The target is glutathione peroxidase.

Target sequence: MANFKALQRILALAILLAMPAAWAQSTAAMPTASAACPTLLNHTFARLQDEKPQSLCQYSGKVILVVNTASYCGFTPQYKGLEALYDKYKDRGLVVLGFPSNDFAQEKATNQEIADFCENTFGVKFPMFTKTAVTGEAAVPFFKQLAQAPGQRPKWNFYKYLIGRDGKLIDSYNSMTSPDSRSLVQALEKSLAGKPS

Starting minibinder sequence: SEEAELLRESLAEYRASGADFRAERGRAAFVDIIFMRALGRYADDPEALERAYERLSDLRELIQTSPDFDPEAILREFLAQ

Structure prediction before any mutation:
Amino acid sequence: MANFKALQRILALAILLAMPAAWAQSTAAMPTASAACPTLLNHTFARLQDEKPQSLCQYSGKVILVVNTASYCGFTPQYKGLEALYDKYKDRGLVVLGFPSNDFAQEKATNQEIADFCENTFGVKFPMFTKTAVTGEAAVPFFKQLAQAPGQRPKWNFYKYLIGRDGKLIDSYNSMTSPDSRSLVQALEKSLAGKPS
Amino acid sequence: SEEAELLRESLAEYRASGADFRAERGRAAFVDIIFMRALGRYADDPEALERAYERLSDLRELIQTSPDFDPEAILREFLAQ
Repeated sequence: MANFKALQRILALAILLAMPAAWAQSTAAMPTASAACPTLLNHTFARLQDEKPQSLCQYSGKVILVVNTASYCGFTPQYKGLEALYDKYKDRGLVVLGFPSNDFAQEKATNQEIADFCENTFGVKFPMFTKTAVTGEAAVPFFKQLAQAPGQRPKWNFYKYLIGRDGKLIDSYNSMTSPDSRSLVQALEKSLAGKPS
Repeated sequence: SEEAELLRESLAEYRASGADFRAERGRAAFVDIIFMRALGRYADDPEALERAYERLSDLRELIQTSPDFDPEAILREFLAQ
């Protein structure tokens, strides 16, 4: 007679082990779309060498130095300094993005001529894109966004824009600021030391 | 003045180049000469270079937007400010 109560308690414990895994039904992870691409980086440009579309979203989480360029400009020696920055810091999360433009009447007629010039004269390895409008009413949306505070519109070739790991514009630099300048290198080093929020 | 000397030297270099001021590329070449000479003149003084660049950026806009075919007249007007 005492054995029936013990058997009933053992059977009740076995039933509790069969509880359904209902808690697994609500574990759906949030989609990563909003965290994957900051608004400033949500643009697509054709790669200079082959015109294949490249989303700037691929650079999310990196420190990004954006430069508008032109092949006939007296500031073209800066390509060497920009390549040196890229080579030195790429493994720490720097990318340099070059945007050729004829907005100041100093660029070559074709993207192929621009690509050959950058490769043969300066050995540029950082990403370059096809010729685009960077200033004025015809400026592409990306460059209009860079022209807002703390940025400024490009007023000549070789303006530079520093974008932090969070995809926000940190600062802009005019043509006279060389790639090895203390102000630019210190800001770049500070940004590289930071972590994405 | 130092600015006037810089601009007179830039004009002389520009005229020797044979560039056509009526063409957009010719105007860009003149601006480029001005900026390269400013970079050389102020190479040792980053603050002076920054101040010169800000003023010369106004001149750049005047050169590239002016309907005038006379770079000497543009410089004279700019220097009179």

All structures and outcomes here are computed predictions, untested by experiment.

## Positions 50 and 64

The first variant changed binder Glu50 to Asn and Gln64 to Leu, both on helix 3. Glu50 had hydrogen-bonded to target Asn174, while Gln64 grazed Phe104 and Trp156. The variant was predicted to lose much of its affinity, and the starting design remained the running best. No reliable pose emerged; the shorter Asn may have fallen short of Asn174.

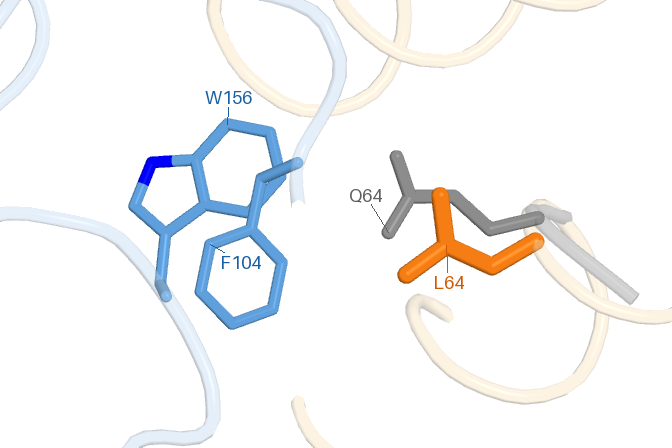
Gln64 to Leu overlaid on the earlier pose, with the old side chain gray, the new one orange, and target Phe104 and Trp156 blue. Each close-up shows one of several predicted models, with close polar atoms joined by dashes; the text goes by what most predictions agree on, which may be fewer bonds.

## Positions 32 and 35

On binder helix 2, Asp32 went to Val and Phe35 to Trp. Asp32 had hydrogen-bonded to the target's Gly74 backbone, and Phe35 lay against Phe75, Trp156 and Met176. With both introduced, predicted binding declined sharply. The binder's placement became uncertain, perhaps because Val cannot make that bond or Trp was too bulky.

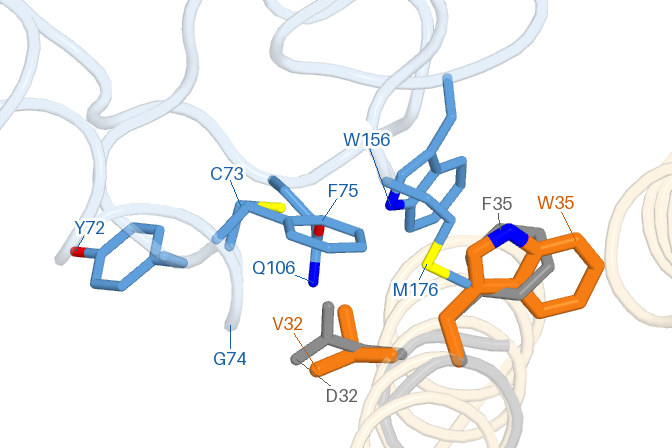
Asp32 to Val and Phe35 to Trp on the earlier pose, near target Gly74, Phe75 and Trp156.

## Positions 31 and 35

Next came Val31 to Phe and Phe35 to Thr, at two binder positions touching target Trp156. The result was modelled as a far looser binder than the running best. It found no convincing pose. Thr probably left a hydrophobic patch uncovered, and Phe31 may have crowded Trp156.

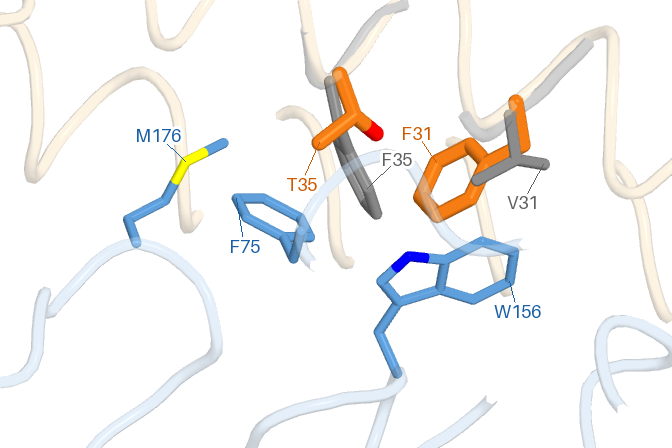
Val31 to Phe and Phe35 to Thr on the earlier pose, near target Phe75, Trp156 and Met176.

## Positions 60 and 64

Binder Arg60 went to Tyr and the peripheral Gln64 to Met. Arg60 had rested on target Phe104 and Trp156 and hydrogen-bonded to the Lys155 backbone, despite the like charge of Arg153 nearby. Judged against the running best, the pair diminished predicted binding.

Tyr60 kept both aromatic contacts, Met64 made no lasting contact, and binder Glu24 now met target Ala105. Losing the backbone hydrogen bond may have cost more than relieving the repulsion gained.

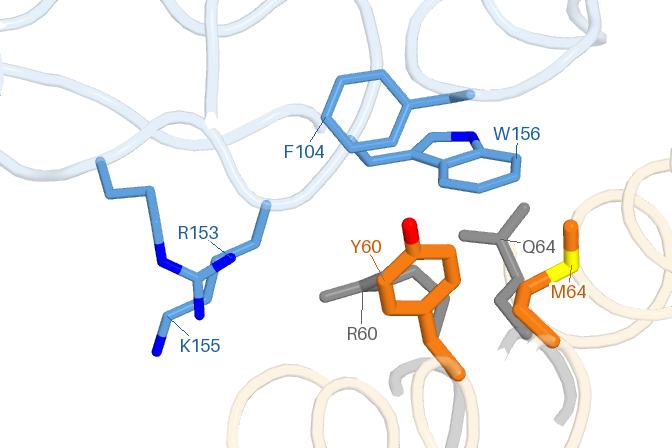
Arg60 to Tyr and Gln64 to Met, with target Phe104, Arg153, Lys155 and Trp156.

## Positions 25 and 28

On binder helix 2, Arg25 went to Trp and Ala28 to Leu. Arg25 had only brushed target Tyr72 and Ala105, whereas Ala28 sat against Ala105 and Gln106. I read the prediction as a large loss for binding. The pose was unresolved, but a loop lying against a methyl group may have had little room for Leu.

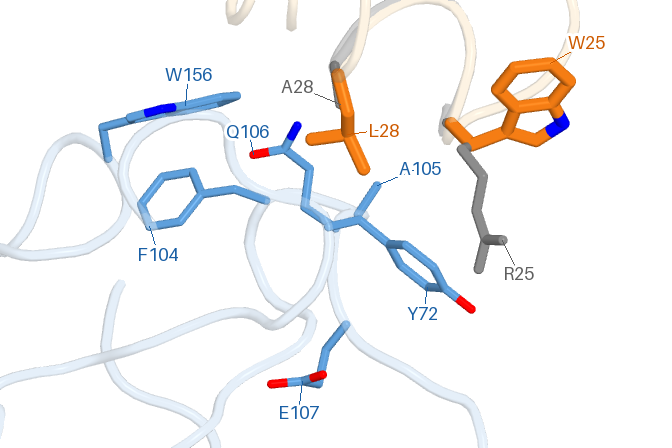
Arg25 to Trp and Ala28 to Leu on the earlier pose, near target Tyr72, Ala105 and Gln106.

## Positions 53 and 61

This variant changed binder Tyr53 to Val and Glu61 to Trp. Tyr53 had covered target Tyr159, Asn174, Ser175 and Met176, hydrogen-bonding to Tyr159 and Ser175, and Glu61 formed a salt bridge with Arg153. Going by the prediction, the pair probably impaired binding severely. No dependable complex formed, plausibly because a broad ring and a charge pair disappeared together.

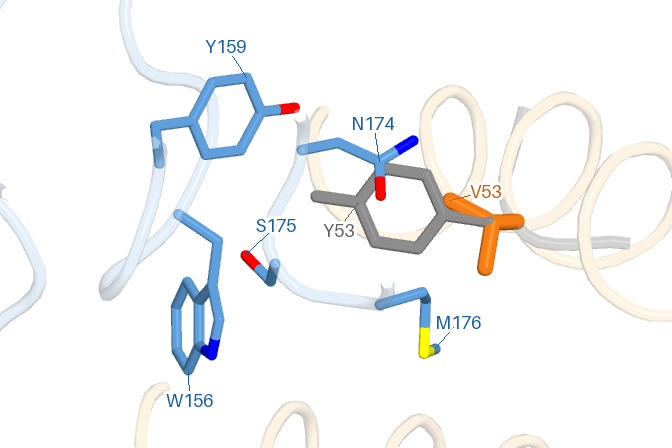
Tyr53 to Val on the earlier pose, near target Tyr159, Ser175 and Met176.

## Positions 28 and 50

Binder Ala28, beside target Ala105 and Gln106, went to Ser, and Glu50, the partner of target Asn174, went to Pro. The variant lost a great deal of predicted affinity. Its position on the target was unclear. Proline lacks the backbone NH that a helix uses, so it may have distorted helix 3.

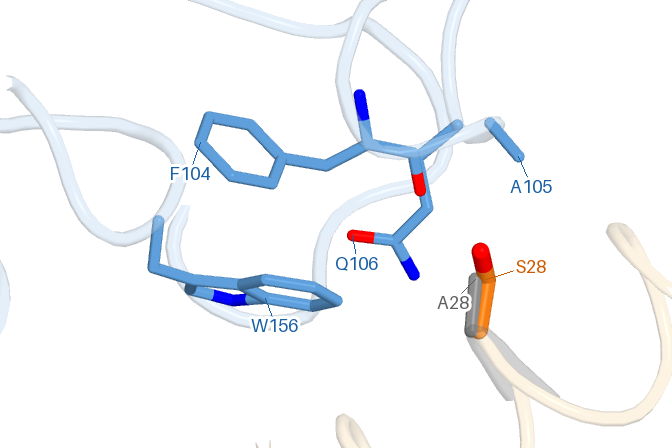
Ala28 to Ser on the earlier pose, near target Ala105 and Gln106.

## Positions 28 and 60

Ala28 to Val and Arg60 to Glu altered two binder residues touching the target loop from Phe104 to Gln106. When they entered the running best, computed binding fell steeply. There was no trustworthy pose. Glu should suit nearby target Arg153, but lacks arginine's reach and hydrogen-bond donors, and branched Val may have fitted the helix poorly.

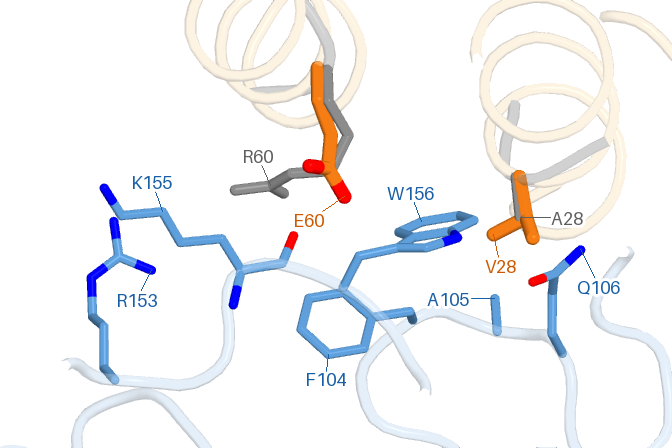
Ala28 to Val and Arg60 to Glu on the earlier pose, near target Ala105, Arg153 and Trp156.

## Aromatics at 28 and 60

The same binder residues, facing that same loop, were changed again: Ala28 to Phe and Arg60 to Tyr. The result was a much looser predicted binder than the running best. It had no settled pose. Tyr60 had allowed one when paired with Met64, which casts suspicion on the bulk of Phe28.

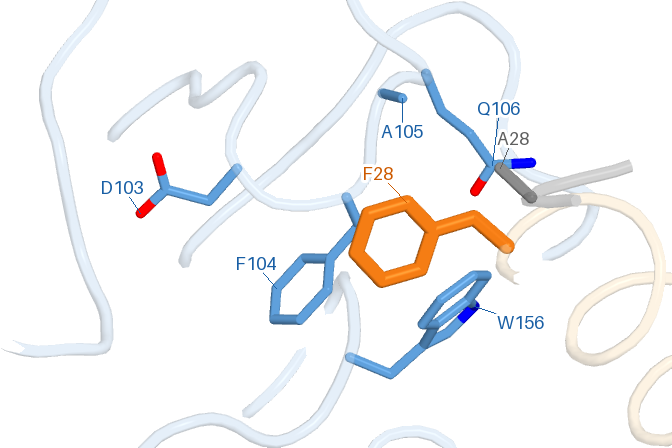
Ala28 to Phe, with target Phe104, Ala105 and Gln106.

## Positions 53 and 77

Binder Tyr53 to Phe removed the hydroxyl from the residue bonded to target Tyr159 and Ser175, while Glu77 to Arg reversed a helix 4 charge that had no steady target contact. Against the running best, the pair improved predicted binding, and both were carried forward.

Phe53 lost the hydrogen bonds but still covered target Tyr159, Asn174, Ser175 and Met176. Those bonds may not have repaid the cost of stripping water from the hydroxyl. Arg77 also stayed off the target, though an indirect contribution cannot be excluded.

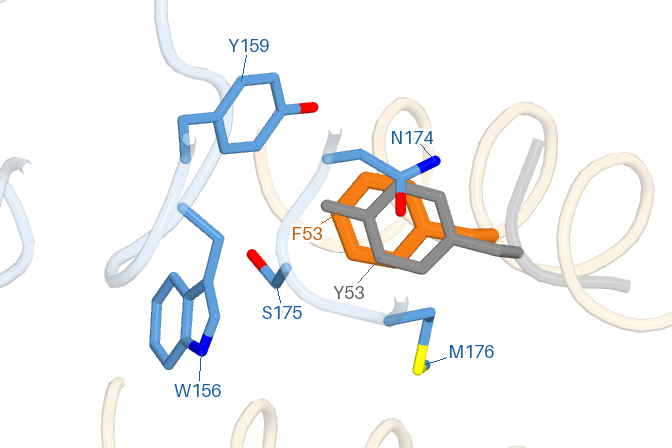
Tyr53 to Phe, with target Tyr159, Asn174, Ser175 and Met176.

## Positions 25 and 31

Binder Arg25, now resting on target Tyr72, went to Asp, and Val31, against target Trp156, went to Leu. To my eye, this was a heavy loss for modelled binding. The binder could not be placed securely. Asp may have been too short to lie along the tyrosine, or Leu too long beside the tryptophan.

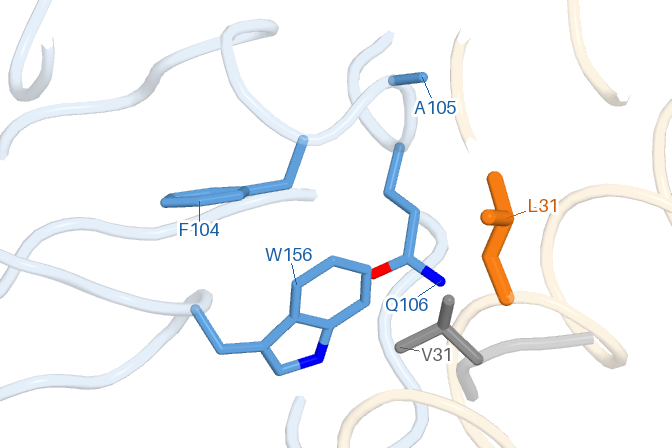
Val31 to Leu, with target Phe104 and Trp156.

## Positions 24 and 32

Glu24 to Ile and Asp32 to Ile removed two acids from binder helix 2. The first had skimmed target Ala105, and the second bonded to the Gly74 backbone. As modelled, the pair probably weakened binding greatly. No clear pose remained, as in the Val32 variant, suggesting that this target loop needs a polar partner.

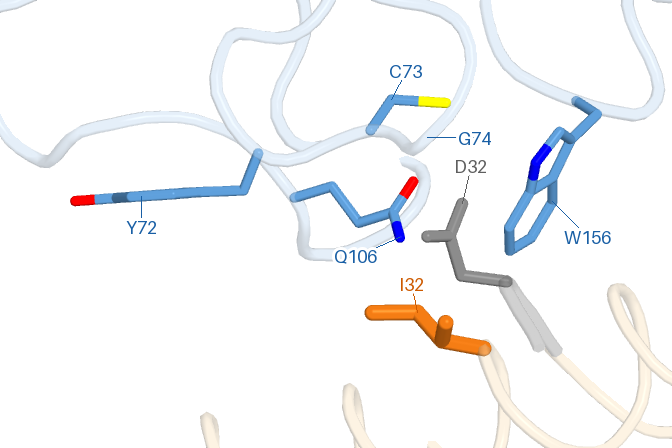
Asp32 to Ile, with target Cys73, Gly74 and Gln106.

## Positions 36 and 50

Binder Met36 went to Gln and Glu50 to Gln. Met36 had lain against target Gly74 and Phe75, while Glu50 by now scarcely reached Asn174. The variant gained predicted affinity and became the running best.

Gln50 hydrogen-bonded to target Asn174 and Thr177, plausibly because an amide can donate as well as accept. Gln36 kept only the Gly74 contact, but binder Asp32, one turn away, added packing against target Cys73 and a hydrogen bond to Gln106. Either substitution could have supplied the gain.

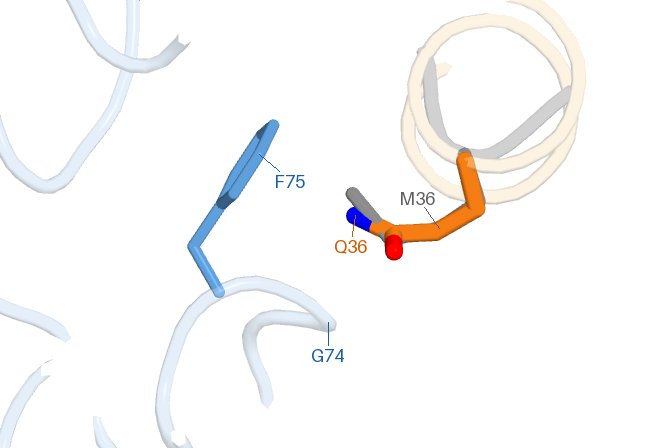
Met36 to Gln, with target Gly74 and Phe75.

## Positions 35 and 49

Phe35 to Leu and Leu49 to Phe exchanged two binder side chains that met target Met176 from neighbouring helices. With the exchange in place, predicted binding dropped sharply.

Phe49 still touched Met176, but Leu35 reached only target Phe75 and Trp156, and binder Asp32 lost its Cys73 and Gln106 contacts. A ring at 49 apparently could not replace one spanning the patch from 35.

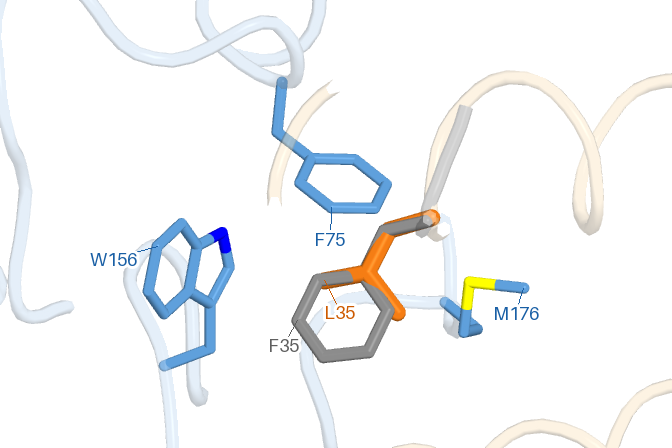
Phe35 to Leu, with target Phe75, Trp156 and Met176.

## Positions 50 and 53

Binder Gln50, bonded to target Asn174 and Thr177, went to Leu, and Phe53, spread over target Tyr159 and the Asn174 loop, went to Ala. This gave a far looser computed binder than the running best. Its pose was indeterminate, probably because Leu cannot make those bonds and Ala fills little of the ring's space.

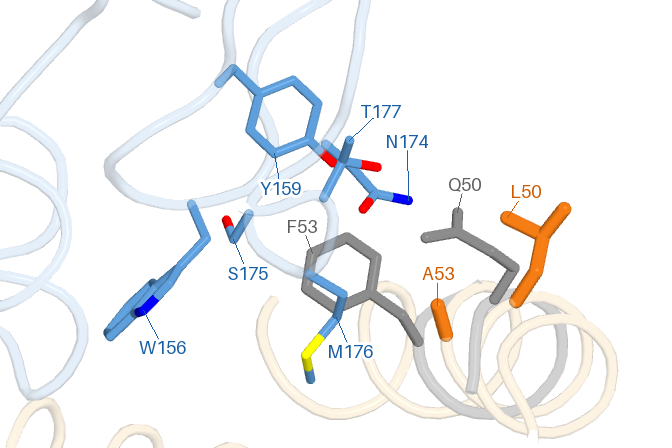
Gln50 to Leu and Phe53 to Ala on the earlier pose, near target Tyr159, Asn174 and Thr177.

## Positions 38 and 50

Binder Ala38, in glancing contact with target Met176, went to Lys, and Gln50, the partner of target Asn174 and Thr177, went to Trp. Relative to the running best, predicted binding was greatly diminished. No credible pose emerged; either larger side chain could have crowded this loop.

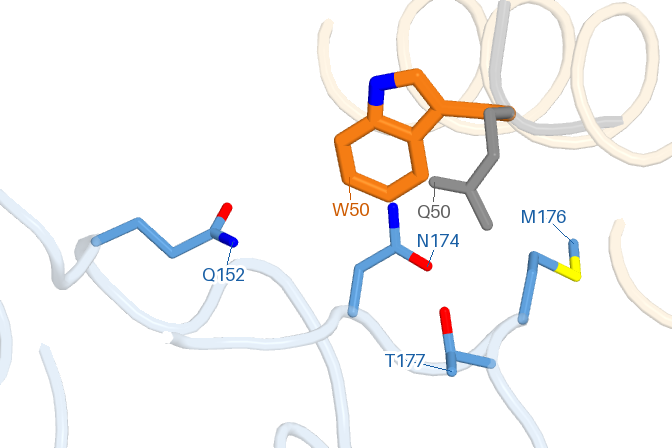
Gln50 to Trp on the earlier pose, near target Asn174, Met176 and Thr177.

## Positions 57 and 60

On binder helix 3, Ser57 went to Met and Arg60 to Glu. Ser57 had sat against target Lys155, whose backbone bonded to Arg60. I took the prediction as a major loss for binding. The placement was unreliable, but Met may have been too large, and Glu again lacked arginine's donors.

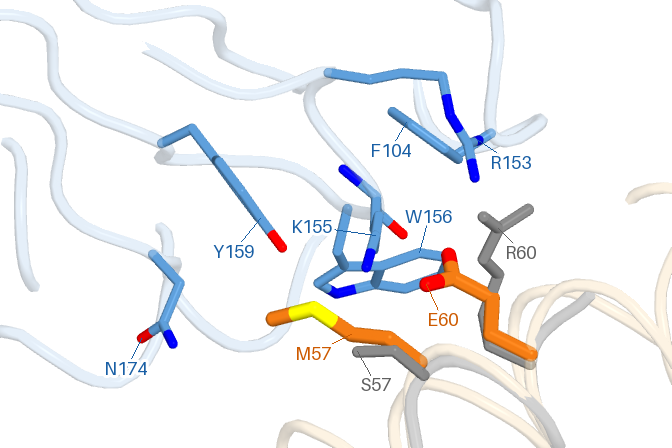
Ser57 to Met and Arg60 to Glu on the earlier pose, near target Arg153, Lys155 and Trp156.

## Positions 28 and 64

Binder Ala28, against target Ala105 and Gln106, went to Leu, and Gln64, now hydrogen-bonded to the target's Phe104 backbone, went to Met. By the prediction, these substitutions probably impaired binding badly. With no firm pose, I could only infer crowding at 28, a lost bond at 64, or both.

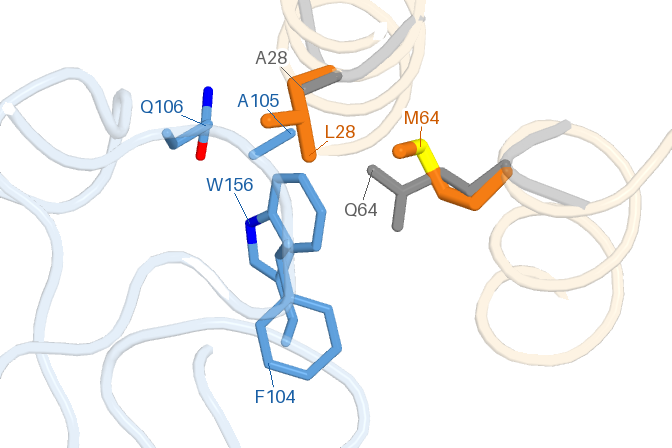
Ala28 to Leu and Gln64 to Met on the earlier pose, near target Phe104, Ala105 and Gln106.

## What the predictions favor

The best design carried Met36 to Gln, Glu50 to Gln, Tyr53 to Phe and Glu77 to Arg, and was predicted to bind far better than the start.

Final sequence: SEEAELLRESLAEYRASGADFRAERGRAAFVDIIFQRALGRYADDPEALQRAFERLSDLRELIQTSPDFDPEAILRRFLAQ

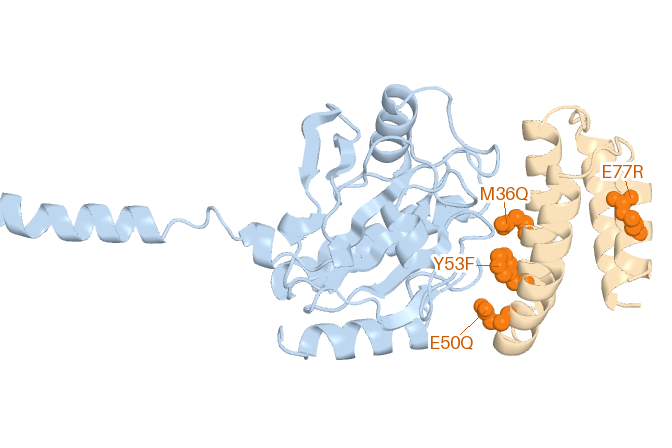
The final complex, with the target pale blue, the binder pale orange and the substituted side chains as orange spheres.

Substitutions always came in pairs, so preferences at single positions are inferences. The predictions favor a hydrophobic centre, with binder Phe35 spanning target Phe75, Trp156 and Met176, and binder Phe53 covering Tyr159 and the Asn174 loop. The binder's aliphatic Val31, Leu39 and Leu49 complete that surface, and small Ala28 fits against target Ala105 and Gln106.

Around this centre, they favor polar binder side chains that reach the target's loops: Asp32 for the Gly74 backbone and Gln106, Gln50 for Asn174 and Thr177, Arg60 for the Lys155 backbone, and Gln64 for the Phe104 backbone. Binder Glu54 and Glu61 add salt bridges to target Lys155 and Arg153, respectively.

On the binder, the predictions argue against enlarging Ala28 or Val31, replacing Phe35, removing the ring at 53, or making 32, 50 or 64 hydrophobic. They also favor keeping Arg60 despite the positive charge nearby, since every variant that replaced it fared worse.